The target is a helix-turn-helix transcriptional regulator from Streptomyces, possibly a single domain of the full protein. Its binding site is a mostly helical surface, rich in arginine and lysine, with exposed leucines and small polar residues among the charges.

Target sequence: GAAPRPRGPTAPGSHPGGYRELSGREVEVLRLVAEGQSNKAIGVSMGLSALTVKSHLARIARKLGTGDRAGMVAVALRTGIIH

The starting design is a 90-residue minibinder with three helices: SPGMLPKDAEEMRKEVNKMLKEVTKDTDSPEIKKQAKKILMMFMEELGQFVGNQLEEKGLDEGNPTDEQMAEATQEVFEEIIEDAKEQLQ

Predicted structure:
């Protein structure tokens, strides 16, 4: 068989912030977070438990590369994900 | 604590107290109850990581899980946290 070729970088990283592919649902959660709503209030708005909202927030935080609510909102506003 | 709204911290405490009742239902020891609360607070701080792992096991980590899938994974993690806490206290 042919010798394996050396692997170069596969692709450059995604756009700065690494947050492509937030779902519409995740954007909706993030918008309500930016308005200052608690997880329980978001859950009432969206038909979800507060714990499920917290789980969505954890996934959003991973996608945005931040560890807290303020960081998520700051990134989202800076990058135009939300207004 | 930074970045958590006071109402969200209150809701977390309520959830921890519910789990604490279940985890310590077979003991009256204040020391064991205090230790259980520490364990549960620690698990709740890592909830997002545990739910992420659960979604991975279900093959759902590469998409956008639905609300129902997220709620199911979250509930399964809660049940595991309770069982793990019970085992650590034995």
């Amino acid at each position: 068989g042919a010798a394996p070729r050396p692997r170069g970088p596969t692709a450059p990283g995604s756009h700065p912030g690494g947050y492509r592919e937030l779902s519409g649902r995740e954007v909706e959660v993030l918008r309500l977070v930016a308005e200052g709503q608690s997880n329980k209030a978001i859950g009432v708005s969206m038909g979800l438990s507060a714990l499920t909202v917290k789980s969505h927030l954890a996934r959003i935080a991973r996608k945005l590369g931040t560890g807290d609510r303020a960081g998520m909102v700051a990134v989202a506003l800076r990058t135009g994900i939300i207004h | 604590s930074p970045g958590m709204l006071p109402k969200d911290a209150e809701e977390m405490r309520k959830e921890v107290n519910k789990m604490l009742k279940e985890v310590t239902k077979d003991t009256d020891s204040p020391e064991i109850k205090k230790q259980a609360k520490k364990i549960l607070m620690m698990f709740m701080e890592e909830l997002g990581q545990f739910v992420g792992n659960q979604l991975e096991e279900k093959g759902l980590d590469e998409g956008n899980p639905t609300d129902e899938q997220m709620a199911e994974a979250t509930q399964e993690v809660f049940e595991e946290i309770i069982e793990d806490a019970k085992e650590q206290l034995q």

No binder here was made or assayed, so all structures and binding effects are predictions. Each mutant is compared with the baseline, the best design so far, and every mutation is in the binder.

D84A gives a large predicted gain and becomes the baseline. Neither side chain at this helix 3 position keeps a steady contact with the target, so contacts do not explain the result. Alanine favors helices more than aspartate does and may stabilize the binder.

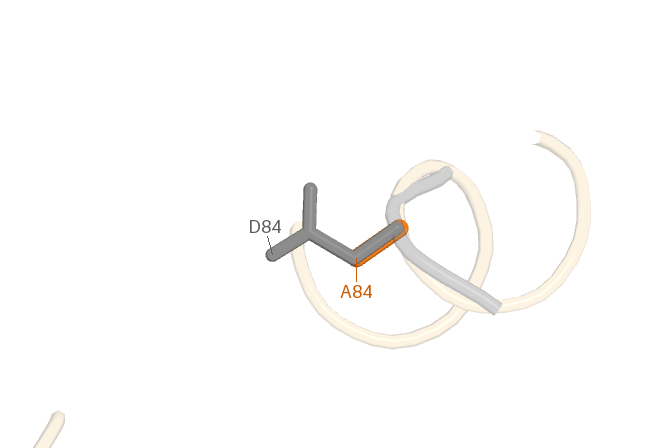
D84A, with no target residue close enough to draw; close-ups show the old side chain in gray, the new in orange and target residues in blue. Dashes in these pictures mark polar contacts in a single prediction; the description keeps to bonds found in a majority of the models.

With E15G and E62D, predicted binding is much weaker, and the complex has no reliable pose. In the baseline, helix 1 residue E15 rests against target L51, while loop residue E62 grazes target Y19. Glycine removes a side chain and may loosen the helix, but either mutation could be responsible.

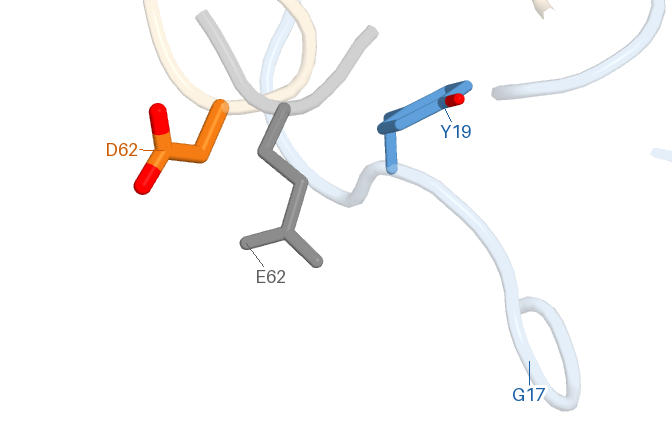
E62D near target G17 and Y19.

S1V with E62A is expected to reduce affinity sharply. The binder's N-terminal serine has no lasting target contact, and E62 only brushes target Y19, so these contacts hardly explain why the placement becomes uncertain. Suspicion falls on the recurring change at position 62, without isolating it.

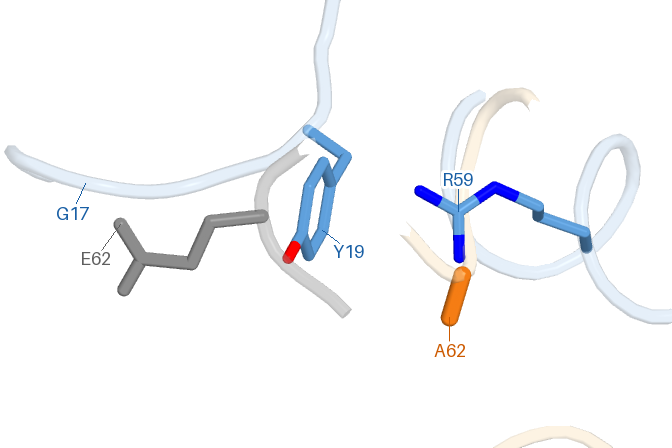
E62A laid onto the baseline pose, with target G17, Y19 and R59.

K7E leaves predicted binding about the same and is not kept. Both lysine and glutamate lean on target S38 from helix 1, suggesting that this contact cares little about charge.

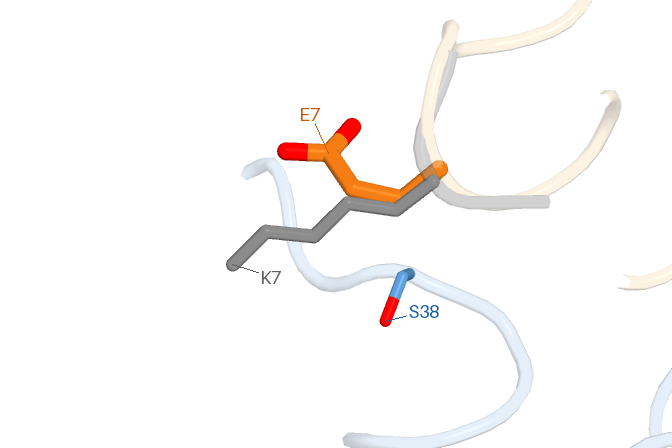
K7E beside target S38.

Combining D61V and E62D produces a large predicted loss, with no dependable pose. Loop residue D61 hydrogen-bonds to target Y19 and forms salt bridges with target R59 and R62. Valine's side chain can do neither, a plausible cause, although E62 and its light touch on Y19 are altered too.

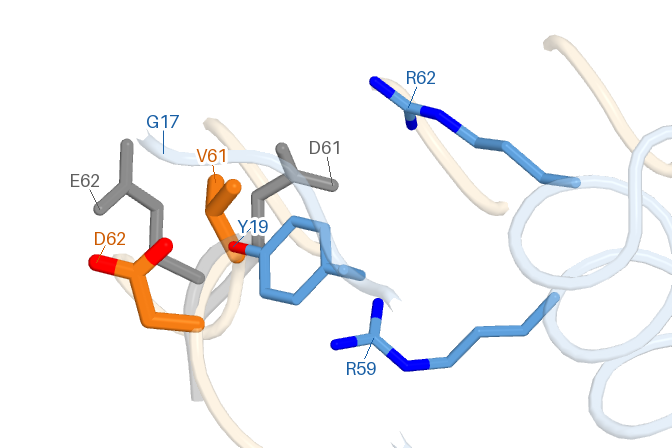
D61V and E62D laid onto the baseline pose, with target G17, Y19, R59 and R62.

G52I with N64D is predicted to strengthen binding, and both join the baseline. Where glycine offered no steady contact, isoleucine reaches from helix 2 to target A58, R59 and R62, whose arginine stems offer nonpolar surface. In the loop, D64 stays against target S23 and turns a hydrogen bond with target K63 into a salt bridge, despite the like charge of target E26 nearby. Binder E56 also pairs with R62, and binder M70 meets R59. Either mutation, or both, may supply the gain.

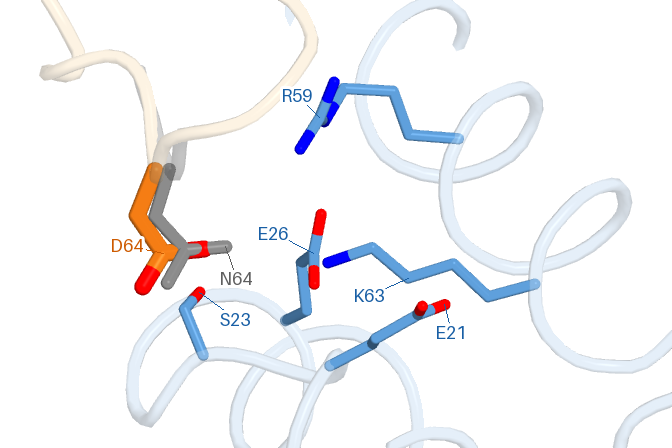
N64D among target E21, S23, E26, R59 and K63.

Under D8S, the modelled interaction gets far weaker and no convincing pose remains. From helix 1, D8 nestles against target S38 and N39, hydrogen-bonds to the N39 backbone and forms a salt bridge with target R69. Serine is shorter and neutral, so this single mutation suggests that the carboxylate is an anchor.

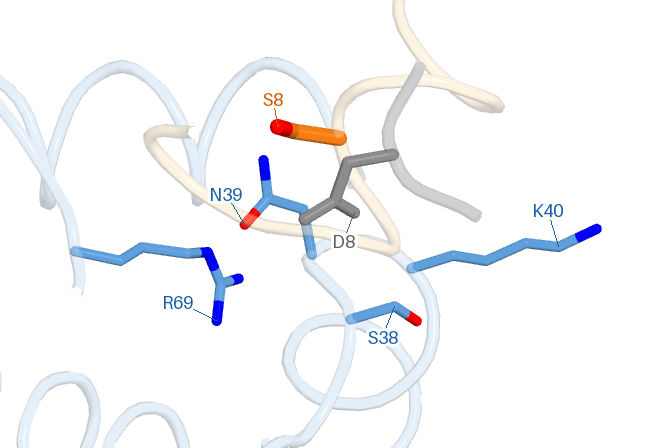
D8S laid onto the baseline pose, with target S38, N39, K40 and R69.

L47R plus D67E is expected to reduce affinity greatly, leaving the pose unresolved. Helix 2 residue L47 lies against target K54, which could repel an arginine. Helix 3 residue D67 touches target L48, pairs with R25 and hydrogen-bonds to H56, an arrangement the longer glutamate may not fit.

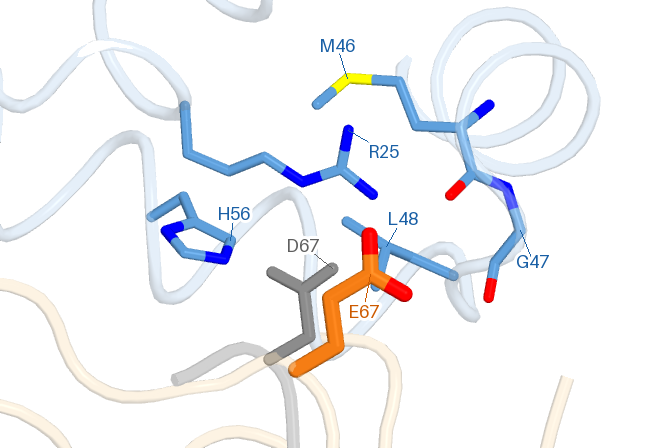
D67E laid onto the baseline pose, with target R25, M46, G47, L48 and H56.

F50Y brings no appreciable predicted change, so the baseline stands. Neither ring at this helix 2 position engages the target steadily, and the added hydroxyl finds no partner there.

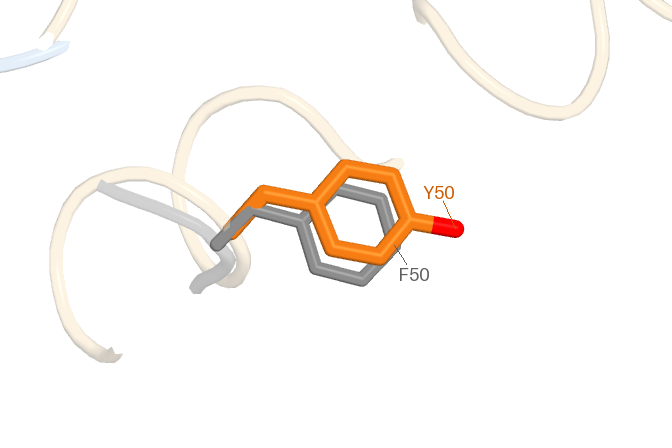
F50Y, with no target residue close enough to draw.

For E15D with T74N, predicted binding is much weaker and the binder cannot be placed with confidence. Both original residues contact target L51, and T74, on helix 3, also hydrogen-bonds to target S55. A shorter acid and a more polar amide may cover the leucine poorly, though their effects cannot be separated.

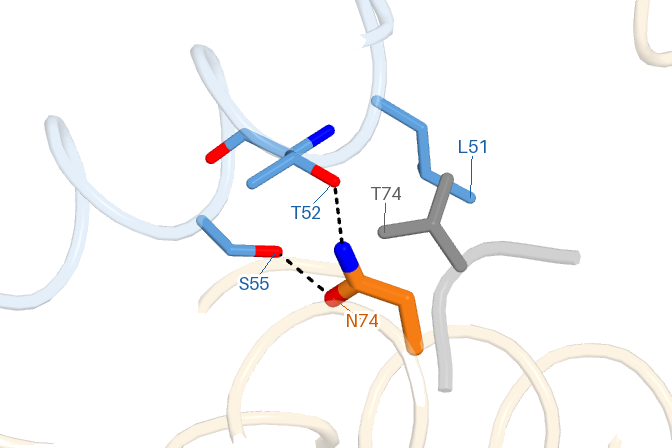
T74N with target L51, T52 and S55.

L5D with I52S brings a large predicted loss and shifts the pose. Near the binder's N terminus, L5 lies against target S38 and R69, contacts that aspartate fails to keep. S52 hydrogen-bonds to target R59 and R62 in place of isoleucine's packing, while binder D8 loses its hold on target S38 and N39. The new polar contacts apparently do not make up for what is lost.

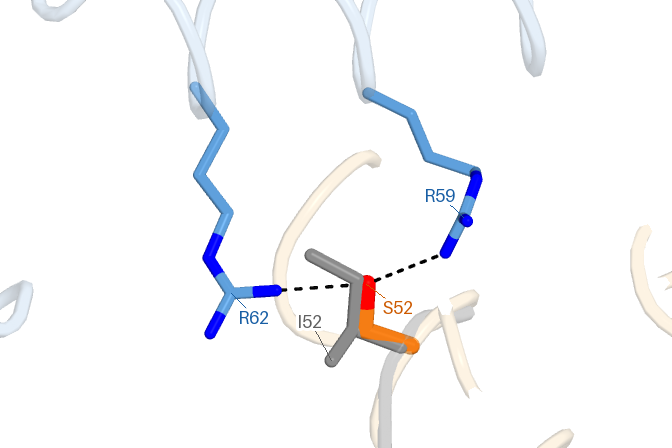
I52S with target R59 and R62, the baseline binder laid onto the new pose.

K7R with L55Y leaves the modelled interaction essentially unchanged, and neither is retained. Arginine only skims target S38, where lysine sat more closely, and tyrosine loses leucine's faint contact from helix 2 to target R59. Binder M44 gains contact with target L51 as binder L47 leaves target K54, so small changes may cancel.

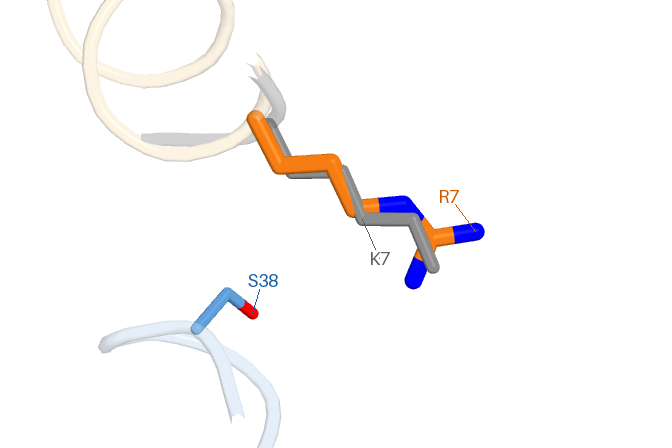
K7R beside target S38.

P65R with F78Q is predicted to weaken binding severely, and no trustworthy pose emerges. Loop residue P65 sits against target R59, and helix 3 residue F78 against target L51. Arginine may loosen the loop and repel R59, while glutamine gives up the aromatic surface; either could matter.

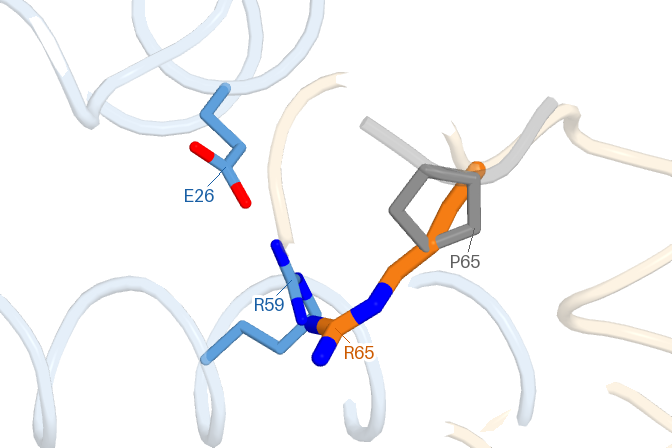
P65R laid onto the baseline pose, with target E26 and R59.

With E11Q and T74S, expected affinity holds about level, and the baseline stays. On helix 1, glutamine trades a marginal contact with target K40 for one with target A50. Serine preserves threonine's contact with target L51 and hydrogen bond to S55, so a small hydroxyl side chain seems sufficient. Binder E15 moves from L51 to a salt bridge with target K54.

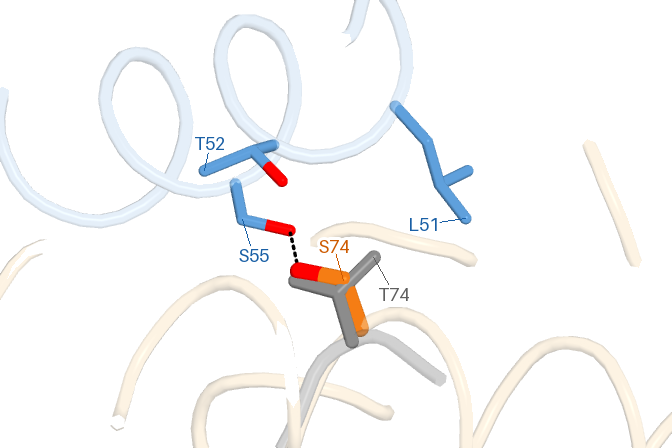
T74S with target L51, T52 and S55.

K7D with T74Y gives a large predicted loss and an uncertain pose. Tyrosine may be too bulky for threonine's place beside target L51 and S55. Position 7, against target S38, has tolerated an acid before, which points toward the tyrosine, though the shorter aspartate is not cleared.

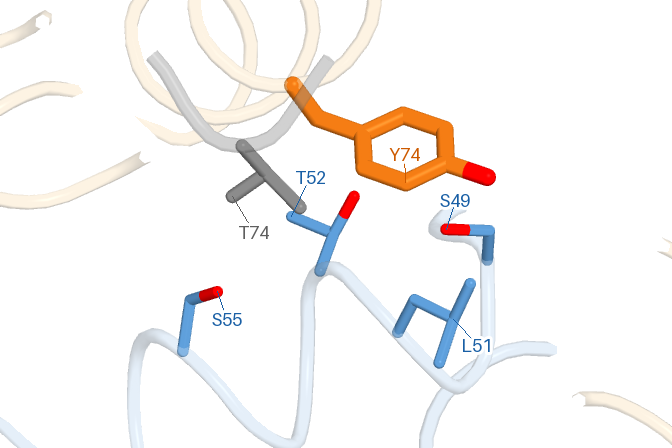
T74Y with target S49, L51, T52 and S55.

F50Y with F78R is expected to enhance affinity, and the pair enters the baseline. Position 50 still has no steady target contact. Arginine only grazes target L51, which phenylalanine had covered, and binder M44 now meets that leucine. Since F50Y alone was neutral, F78R or the combination seems responsible, but the contacts do not clearly explain why.

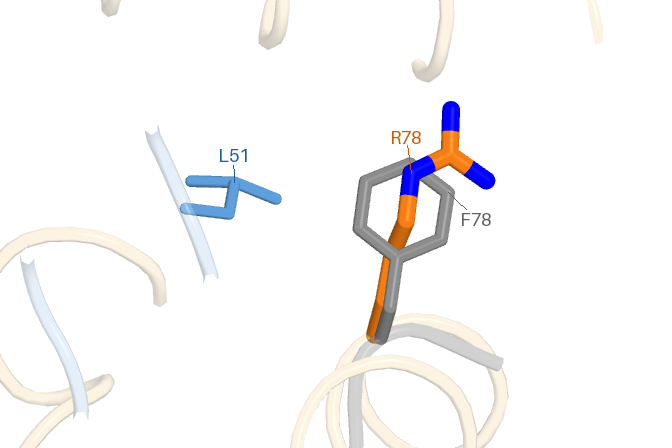
F78R beside target L51, the previous baseline laid onto the new pose.

K7E with F43N makes little difference to predicted binding and is not adopted. Glutamate turns a faint contact with target S38 into closer packing and a hydrogen bond, while binder M70 loses contact with target R59. Position 43, on helix 2, has no steady target contact with either side chain.

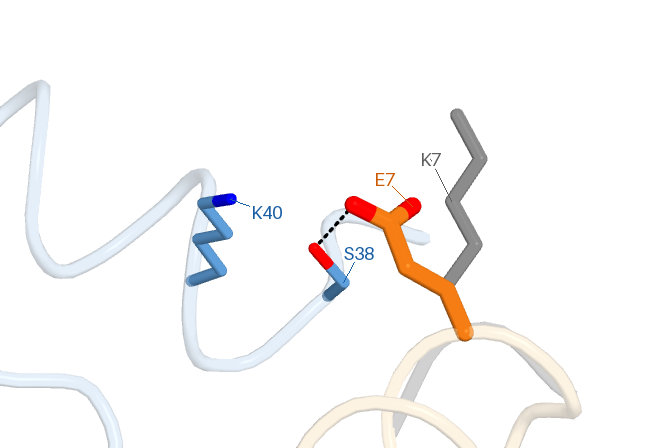
K7E with target S38 and K40.

The best design overall carries F50Y, G52I, N64D, F78R and D84A. It has a confidently modelled interface and much stronger predicted binding than the start: SPGMLPKDAEEMRKEVNKMLKEVTKDTDSPEIKKQAKKILMMFMEELGQYVINQLEEKGLDEGDPTDEQMAEATQEVREEIIEAAKEQLQ

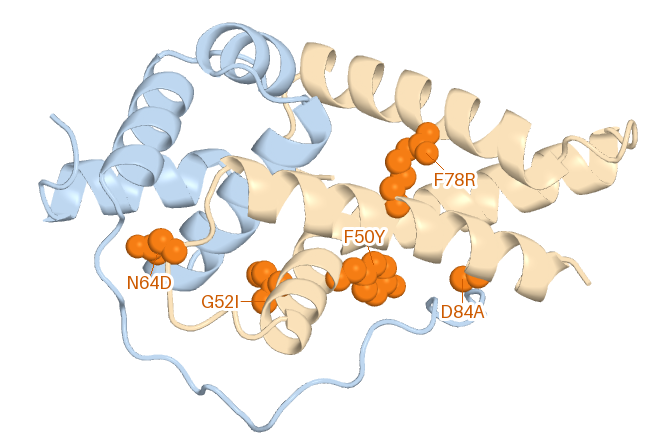
The final complex, with the target pale blue, the binder pale orange and side chains that differ from the start as orange spheres.

The predictions favor a binder that sets acids against this target's positive charges. The best evidence is for binder D8, facing target N39 and R69. Binder D67 similarly serves target R25 and H56, D64 serves R59 and K63, and E56 serves R62.

Between the charges, the models favor nonpolar packing: binder L5 against target S38 and R69, M44 and L47 around L51, I52 across A58, R59 and R62, and M70 along T52, S55, H56 and R59. Binder position 74 suits a small hydroxyl side chain that can hydrogen-bond to target S55, whereas position 7 accepts long side chains of either charge.

The changes to avoid are removing the acid at binder position 8 and, on the weaker evidence of paired mutations, shortening E15, enlarging T74, making L5 or I52 polar, altering D67, D61 or E62, and placing arginine at 47 or 65, opposite the target's own positive charges.